# Side-chain changes in a minibinder against bacterial methionine synthase

The binder covered a surface of bacterial methionine synthase made up of a helical face, where nonpolar side chains lay beside glutamates, and adjoining loops bearing glycine, isoleucine and aspartates.

Target sequence: MPSEDQRAELIARVANLEENIVLDLVKRRLADGADPLKIIEECQEGMRQVGLRYEQGEYYLAGLIMAGEIFREVTEIVQPLLEHRIKQQSSGRVLLGTVQGDIHDMGKNMLAMLLSCYGFTVSDLGVDVAPSEFAKQAIAVKPDIVGLSALLMSAHETIRETVTVLRAEANRTGTKFSIIIGGGQIDDQVRANTGADYYGADAMTGVRLCQRLMMERK

Starting minibinder, 68 residues: MTAEEEKQIRQMQYLAMYYRNRIESLENHYIAKKESGKATEEHLQDIKEGIEERKEFLQFPLNYLANH

Predicted starting complex, target first:
Amino acid sequence: MPSEDQRAELIARVANLEENIVLDLVKRRLADGADPLKIIEECQEGMRQVGLRYEQGEYYLAGLIMAGEIFREVTEIVQPLLEHRIKQQSSGRVLLGTVQGDIHDMGKNMLAMLLSCYGFTVSDLGVDVAPSEFAKQAIAVKPDIVGLSALLMSAHETIRETVTVLRAEANRTGTKFSIIIGGGQIDDQVRANTGADYYGADAMTGVRLCQRLMMERK
Amino acid sequence: MTAEEEKQIRQMQYLAMYYRNRIESLENHYIAKKESGKATEEHLQDIKEGIEERKEFLQFPLNYLANH
Repeated sequence: MPSEDQRAELIARVANLEENIVLDLVKRRLADGADPLKIIEECQEGMRQVGLRYEQGEYYLAGLIMAGEIFREVTEIVQPLLEHRIKQQSSGRVLLGTVQGDIHDMGKNMLAMLLSCYGFTVSDLGVDVAPSEFAKQAIAVKPDIVGLSALLMSAHETIRETVTVLRAEANRTGTKFSIIIGGGQIDDQVRANTGADYYGADAMTGVRLCQRLMMERK
Repeated sequence: MTAEEEKQIRQMQYLAMYYRNRIESLENHYIAKKESGKATEEHLQDIKEGIEERKEFLQFPLNYLANH
């Protein structure tokens, strides 16, 4: 078992975005026989703290991007050593995309990065995504939550169409997921008119909604 | 160079890379939509404006890096 000091240090270095120190610590501890799964678990806790610091206004977009890169680099070092071991428990699976006709992605990308910080597995379809592609990927990925992003008011009908296609495919295949929508022009009336289950006003609200939905399934 | 200054430089490097990747992705999307023949002129113009907006965002980290 790693010492309490070693665990606390790795978590703190990740949370402080100390890239070179994190990578050196991971390599040294692995060379000393540390369990690769414990290394990943500690780095994930550091990522969670980055997410909290972003929510508190201490970190900004660049901080989330850097944290994601540090975690990717750590995973690259430790992945070969895992040998089919059970990964740390996932918070849930989320499929995201911006609806057809809309290319706005900043809020969606922020949500994806924050969800990853909090341990969710995110499949991001990008922008301008057709309703049929959402449905196809929902069947393939089997997410717990499907998130539809749109900024343009003209996209609200496209949201409704996408929700309709998702519901039809979910019913036909017996697949179950919650549908959330988000974006700058979205409120409960838009949610109701489109048939979505929930809406999130911004990325942080969206993260809390996803966390709450997964807690209700446990 | 201090550890804090090094971290800020790395953050700006990653931010610049993020915007460059978004620009490249939208440029590829524009080409695909234009070649499909199915996109409206309005939609093609929206993609162009998205590209220009990201180019403006990219200037911030690039200016930072040029001065450090």

All structures were modeled, so every effect on binding is a prediction rather than a measurement. Each variant was made from, and compared with, the best design so far, called the parent. Mutations always refer to the binder, which met the target through its helices 1 and 2.

## The loops and the adjoining helical face

Leu26→Phe + His43→Asn was expected to leave affinity about the same. On helix 1, Phe26 kept the leucine's contact with target Ile103 and also reached Asp105. On helix 2, Asn43 lost the histidine's contact with target Gly101 and its hydrogen bond to Asp128. The gain may have offset the loss, and the starting design remained the parent.

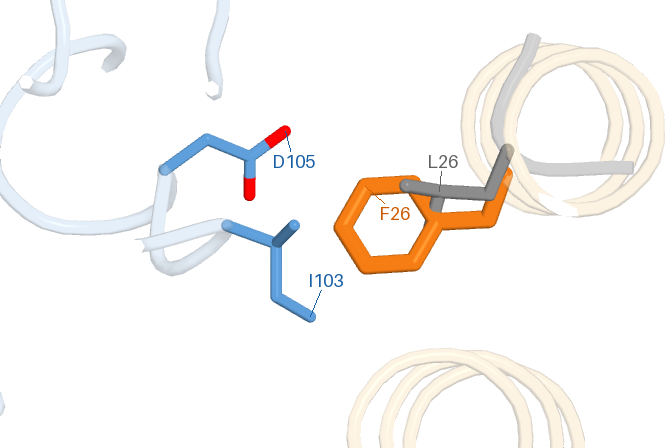
Leu26→Phe, with the old side chain in gray, the new one in orange, and target Ile103 and Asp105 in blue. Here and below, any dashes link polar atoms that lie close in one sampled model; the text counts only contacts that most of the models share.

Tyr18→Phe + Asp46→Leu was expected to reduce affinity. Phe18 on helix 1 still lay against target Ile65, Asn109 and Met113 but lacked the hydroxyl to hydrogen-bond with Asn109. Leu46 on helix 2 settled against target Gly101 and Ile103, where the aspartate had only grazed Ile103. The lost bond may have outweighed this packing, although neither mutation was tested alone.

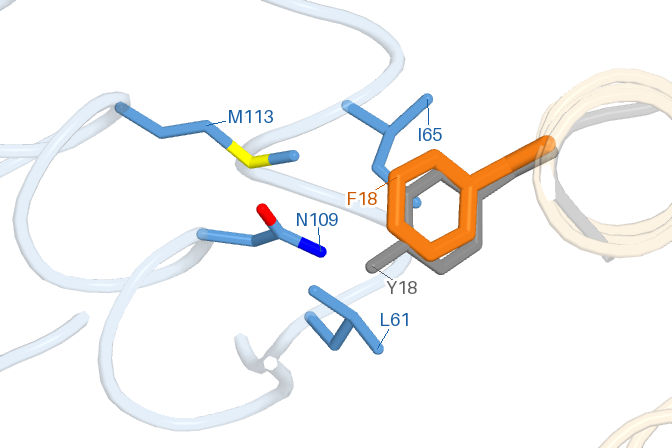
Tyr18→Phe beside target Leu61, Ile65, Asn109 and Met113.

For Tyr14→Arg, a large reduction in affinity was expected. The helix 1 tyrosine had hydrogen-bonded to target Glu19 and rested against Met66 and Glu69, whereas the variant could not be placed reliably on the target. Despite the nearby glutamates, a charged group may have been a poor neighbor for nonpolar Met66.

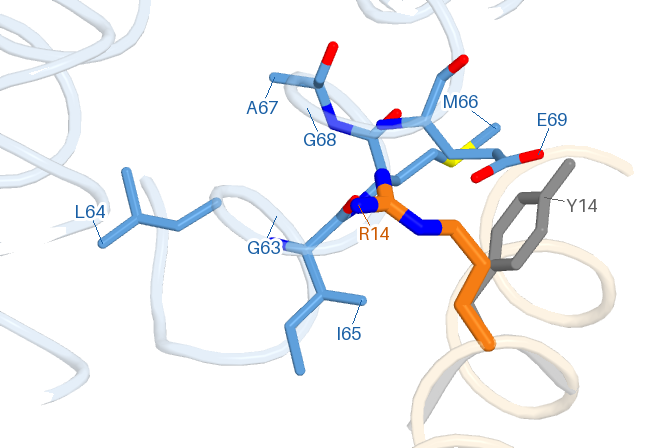
Tyr14→Arg laid onto the parent's pose, with target residues Gly63 through Glu69.

Arg22→Lys made little difference to expected affinity. The helix 1 arginine had formed a salt bridge with target Asp105, while lysine only brushed Asp105 and Asn109. That bridge appeared dispensable, perhaps because the positive charge remained and binder Arg54 also paired with Asp105.

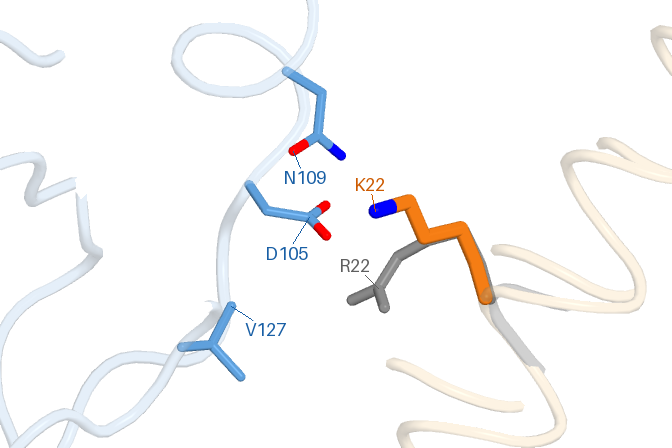
Arg22→Lys near target Asp105, Asn109 and Val127.

Together, Arg10→Leu + Tyr14→Phe were expected to reduce affinity sharply. No dependable bound arrangement emerged. These helix 1 mutations removed both Arg10's salt bridge and Tyr14's hydrogen bond to target Glu19, possibly leaving its carboxylate without a partner, but their separate effects were unresolved.

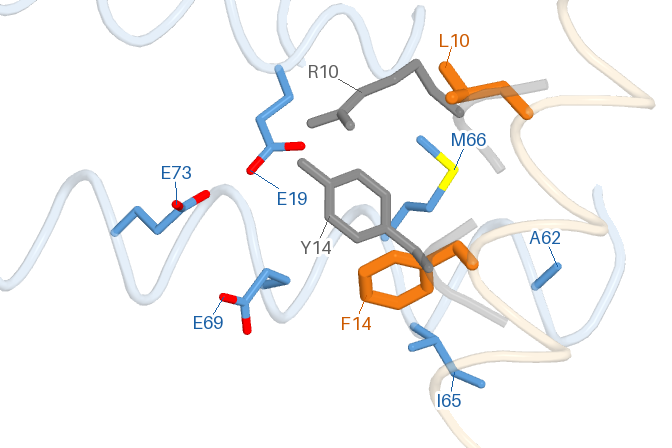
Arg10→Leu + Tyr14→Phe among target residues including Glu19, Met66 and Glu69.

With Phe57→Lys, expected affinity was essentially unchanged. The helix 2 ring had leaned on target Met106, which lysine scarcely reached. Binder Arg54 gained a hydrogen bond to the backbone of target Ile103, which may have compensated. The mutation was not kept.

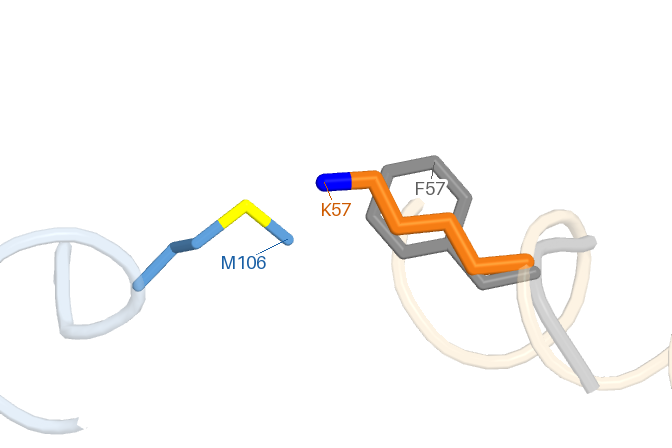
Phe57→Lys next to target Met106.

Glu24→Ala + His43→Phe was expected to enhance affinity, and this variant became the parent. Position 24 on helix 1 made no lasting target contact as either residue. Phe43 gave up the histidine's hydrogen bond to target Asp128 but fitted against Gly101, Ile103 and Asp128. A nonpolar ring plausibly suited the exposed glycine backbone and the isoleucine, although a contribution from helix-favoring Ala24 could not be excluded.

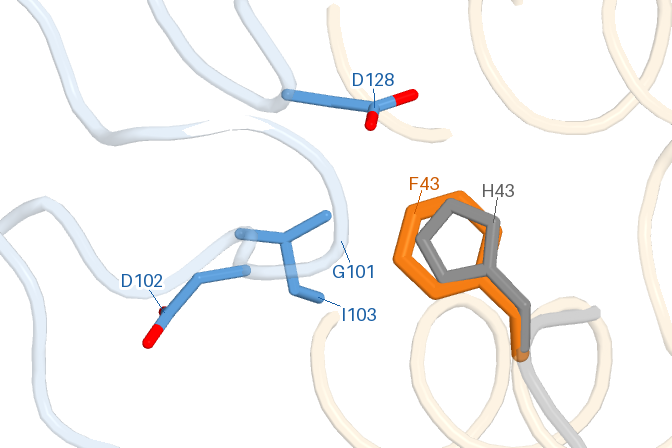
His43→Phe against target Gly101, Asp102, Ile103 and Asp128.

## The surfaces around target Met66 and Gly101

Tyr14→Ser was expected to lower affinity. Serine still touched target Met66 and formed a hydrogen bond with Glu69, but the bond to Glu19 disappeared, as did binder Lys7's contact with Met66. A small polar side chain probably covered the methionine less well.

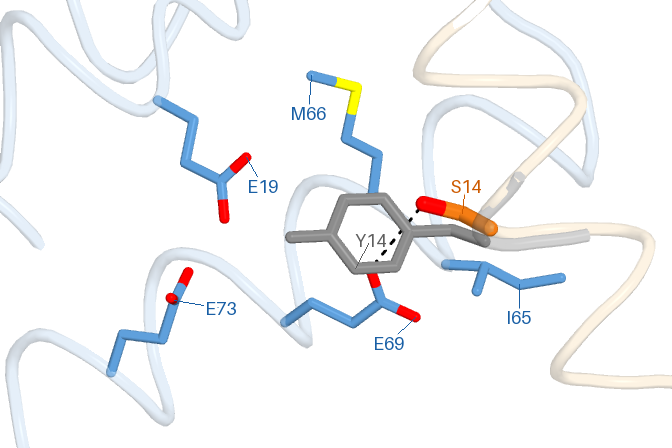
Tyr14→Ser with target Glu19, Ile65, Met66, Glu69 and Glu73.

A steep fall in affinity was expected from Tyr14→Asn + Phe43→Leu. The variant had no credible docked structure, so its contacts could not be read. It replaced the rings facing target Met66 and Gly101 at once, which may have loosened both regions.

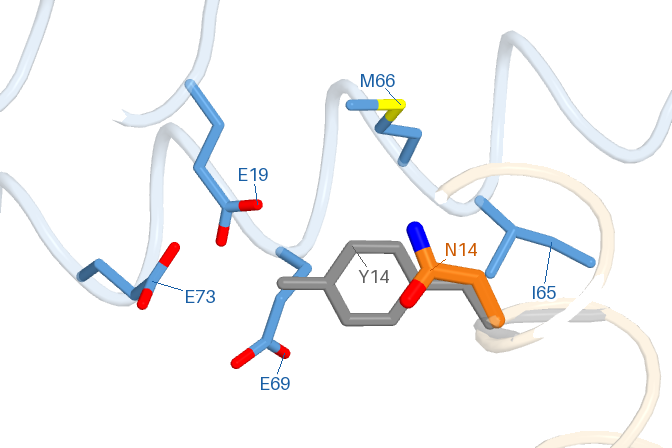
Tyr14→Asn superimposed on the parent's pose, near target Glu19, Met66 and Glu69.

Lys33→Tyr + Phe43→Asn was expected to reduce affinity greatly. Neither new side chain held on to the target, so the salt bridge from helix 1 Lys33 to target Asp128 vanished along with Phe43's loop packing. Packing was also lost between binder His29 and target Asp128, and between binder Tyr18 and target Met113. The combined losses around Asp128 offered a likely explanation.

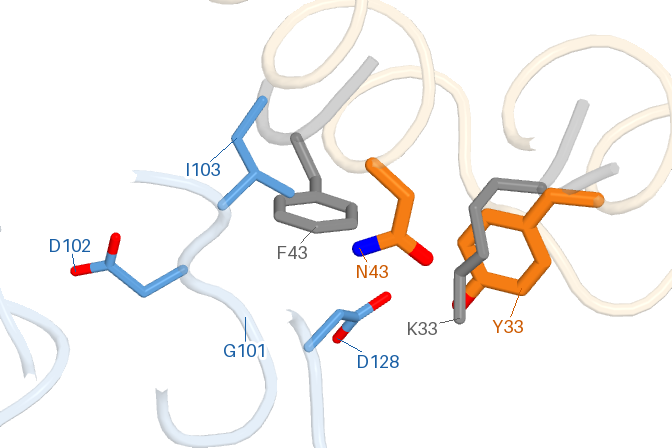
Lys33→Tyr + Phe43→Asn beside target Gly101, Asp102, Ile103 and Asp128.

No appreciable change in affinity was expected for Met12→Tyr, and the parent was retained. The helix 1 methionine had only skimmed target Ala62, and tyrosine found no stable partner, consistent with a peripheral position. Binder Tyr18 again lost contact with target Met113, here without evident cost.

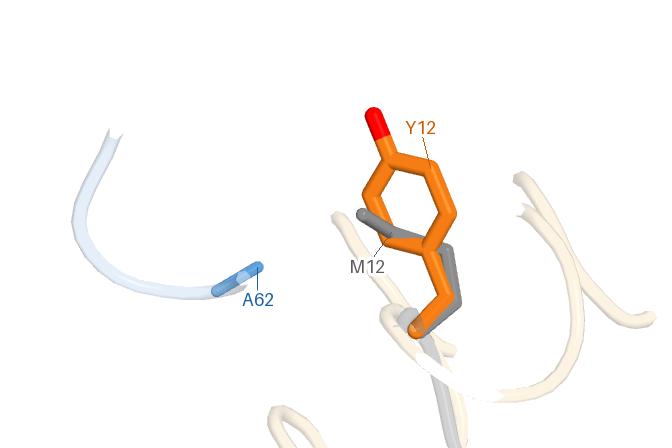
Met12→Tyr near target Ala62.

Arg10→Val + Tyr18→Lys brought a large expected loss of affinity. Its position on the target was uncertain. Valine could not reproduce Arg10's salt bridge to target Glu19, and lysine put a charge where Tyr18 had met nonpolar Ile65 and Met113 on the target. Either change could have been responsible.

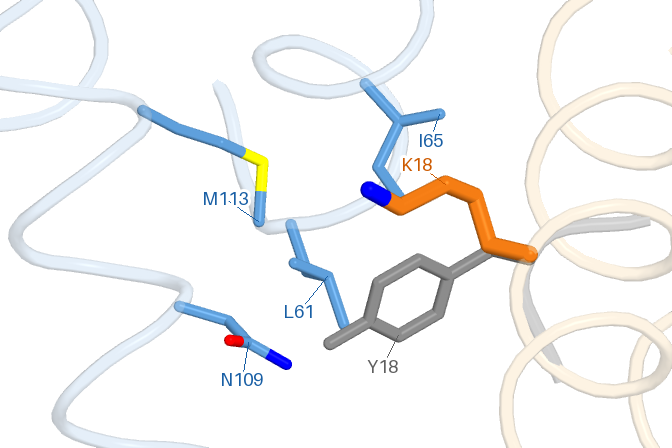
Tyr18→Lys laid onto the parent's pose, with target Leu61, Ile65, Asn109 and Met113.

Gln11→Ile + Phe43→Gln was expected to weaken binding severely. Ile11 on helix 1 kept the glutamine's contact with target Met66 and added Ala62, but Gln43 disengaged from the loops. Binder Arg10, Leu15 and Tyr18 also lost their packing against target Met66, Leu61 and Met113, respectively. The local gain was apparently outweighed by this wider loosening.

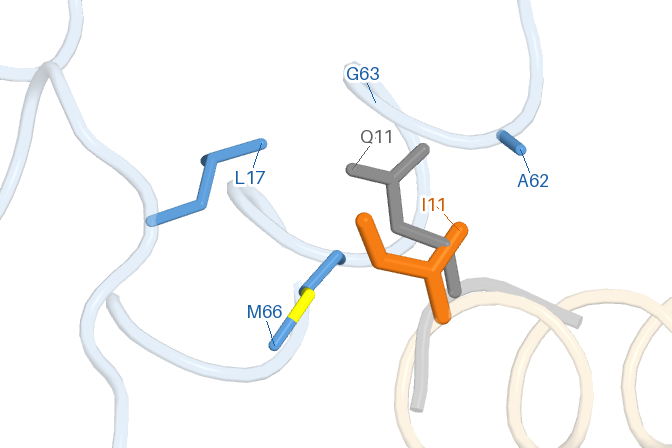
Gln11→Ile among target Leu17, Ala62, Gly63 and Met66.

## The loop around target Ile103

On its own, Phe43→Gly was expected to reduce affinity. Removing the side chain abolished its contacts with target Gly101, Ile103 and Asp128. Elsewhere, binder Tyr19 gained contact with target Met106, while binder Tyr18 parted from Met113. This single mutation supported a role for the ring, although glycine may also have destabilized helix 2.

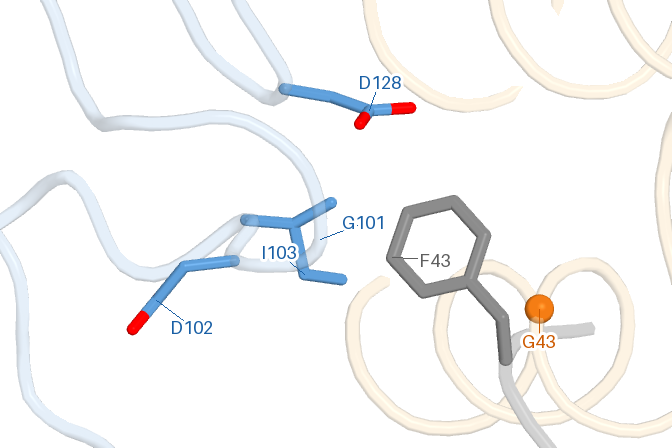
Phe43→Gly opposite target Gly101, Asp102, Ile103 and Asp128.

For Glu6→Asp + Ile47→Leu, affinity was expected to decline. Asp6 on helix 1 lost a marginal contact with target Asn20. Leu47 on helix 2 engaged target Ile103 more fully than isoleucine had, but binder Phe57 separated from target Met106. Closer packing at one point may have disturbed another, though the contacts did not settle the cause.

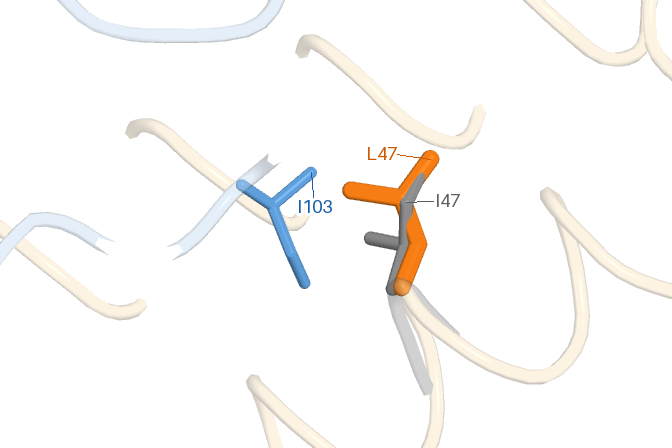
Ile47→Leu beside target Ile103.

Ile47→Arg was expected to cut affinity drastically. Isoleucine had made only glancing contact with target Ile103, and arginine made none that persisted. So small a change in contacts did not explain the result. A long, charged side chain may have fitted poorly near the loop or between the binder's helices.

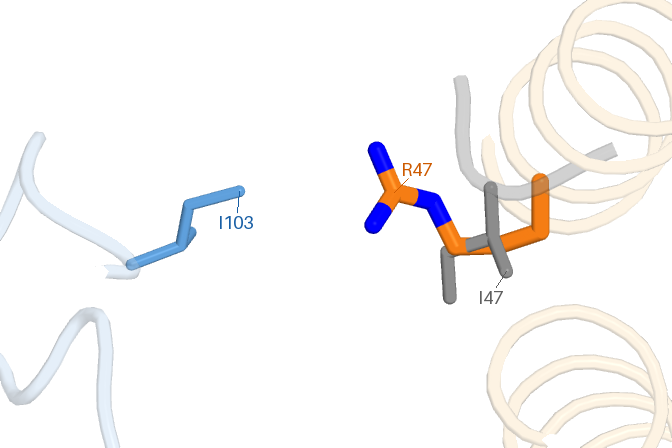
Ile47→Arg beside target Ile103.

## The helical face at target Met66 and Glu69

Tyr14→Gln was expected to reduce affinity. Glutamine stayed against target Met66 and Glu69 but did not bond to Glu19, and binder Lys7 lost its contact with Met66. As with serine, a polar replacement seemed ill suited to the methionine surface.

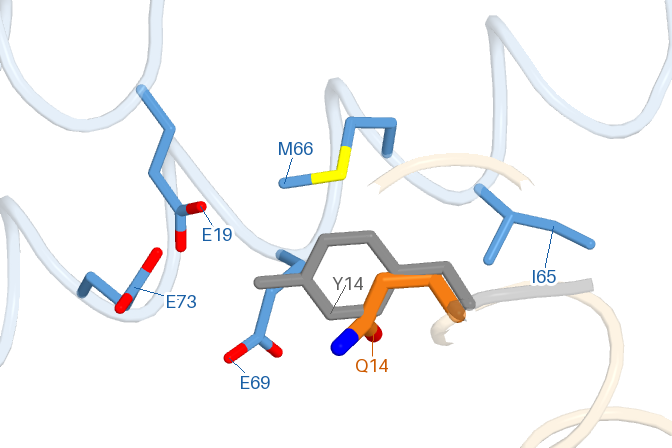
Tyr14→Gln with target Glu19, Ile65, Met66, Glu69 and Glu73.

Tyr14→Leu was expected to enhance affinity, and it was carried forward. Leucine also lay against target Met66 and Glu69 without bonding to Glu19, but binder Lys7 kept its contacts and binder Arg10 gained a salt bridge to Glu69. The tyrosine's hydrogen bond was therefore not essential in the models. A compact nonpolar side chain may have covered Met66 while leaving Arg10 room to reach Glu69.

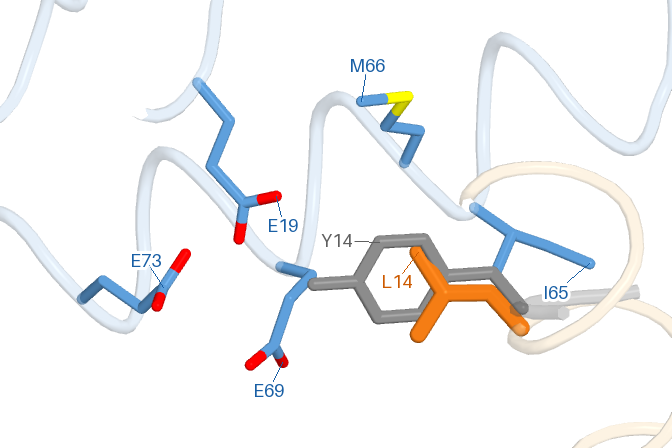
Tyr14→Leu with target Glu19, Ile65, Met66, Glu69 and Glu73.

## The whole interface

The best design carried Tyr14→Leu + Glu24→Ala + His43→Phe. Its interface was modeled with confidence, and its affinity was expected to be much higher than that of the starting design.

Final sequence: MTAEEEKQIRQMQLLAMYYRNRIASLENHYIAKKESGKATEEFLQDIKEGIEERKEFLQFPLNYLANH

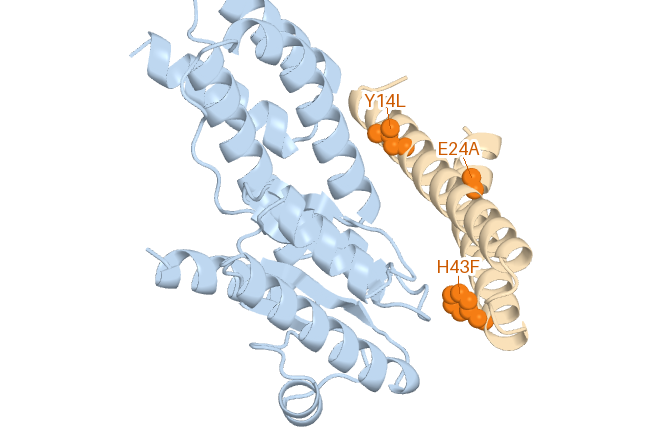
The final complex, with the target in pale blue, the binder in pale orange and the side chains that differ from the start as orange spheres.

On the helical face, the predictions favored nonpolar packing bordered by positive charge. Binder Lys7, Arg10, Gln11 and Leu14 surrounded target Met66, with Arg10 also pairing with Glu19 and Glu69. Binder Leu15 covered target Leu61 and Ala62, while Tyr18 offered a ring to target Ile65 and Met113 and a hydroxyl to Asn109.

At the loops, the predictions favored phenylalanine at binder position 43, against target Gly101 and Ile103. Around it, binder His29 and Lys33 engaged target Asp128, and binder Arg22 and Arg54 paired with target Asp105. Lysine was tolerated in place of Arg22, and also in place of Phe57, which met target Met106.

The models argued against polar or charged replacements at binder position 14, loss of the Phe43 ring, and arginine at 47. Replacing Arg10, Tyr18 or Lys33 also looked unfavorable, although each was changed only alongside another mutation.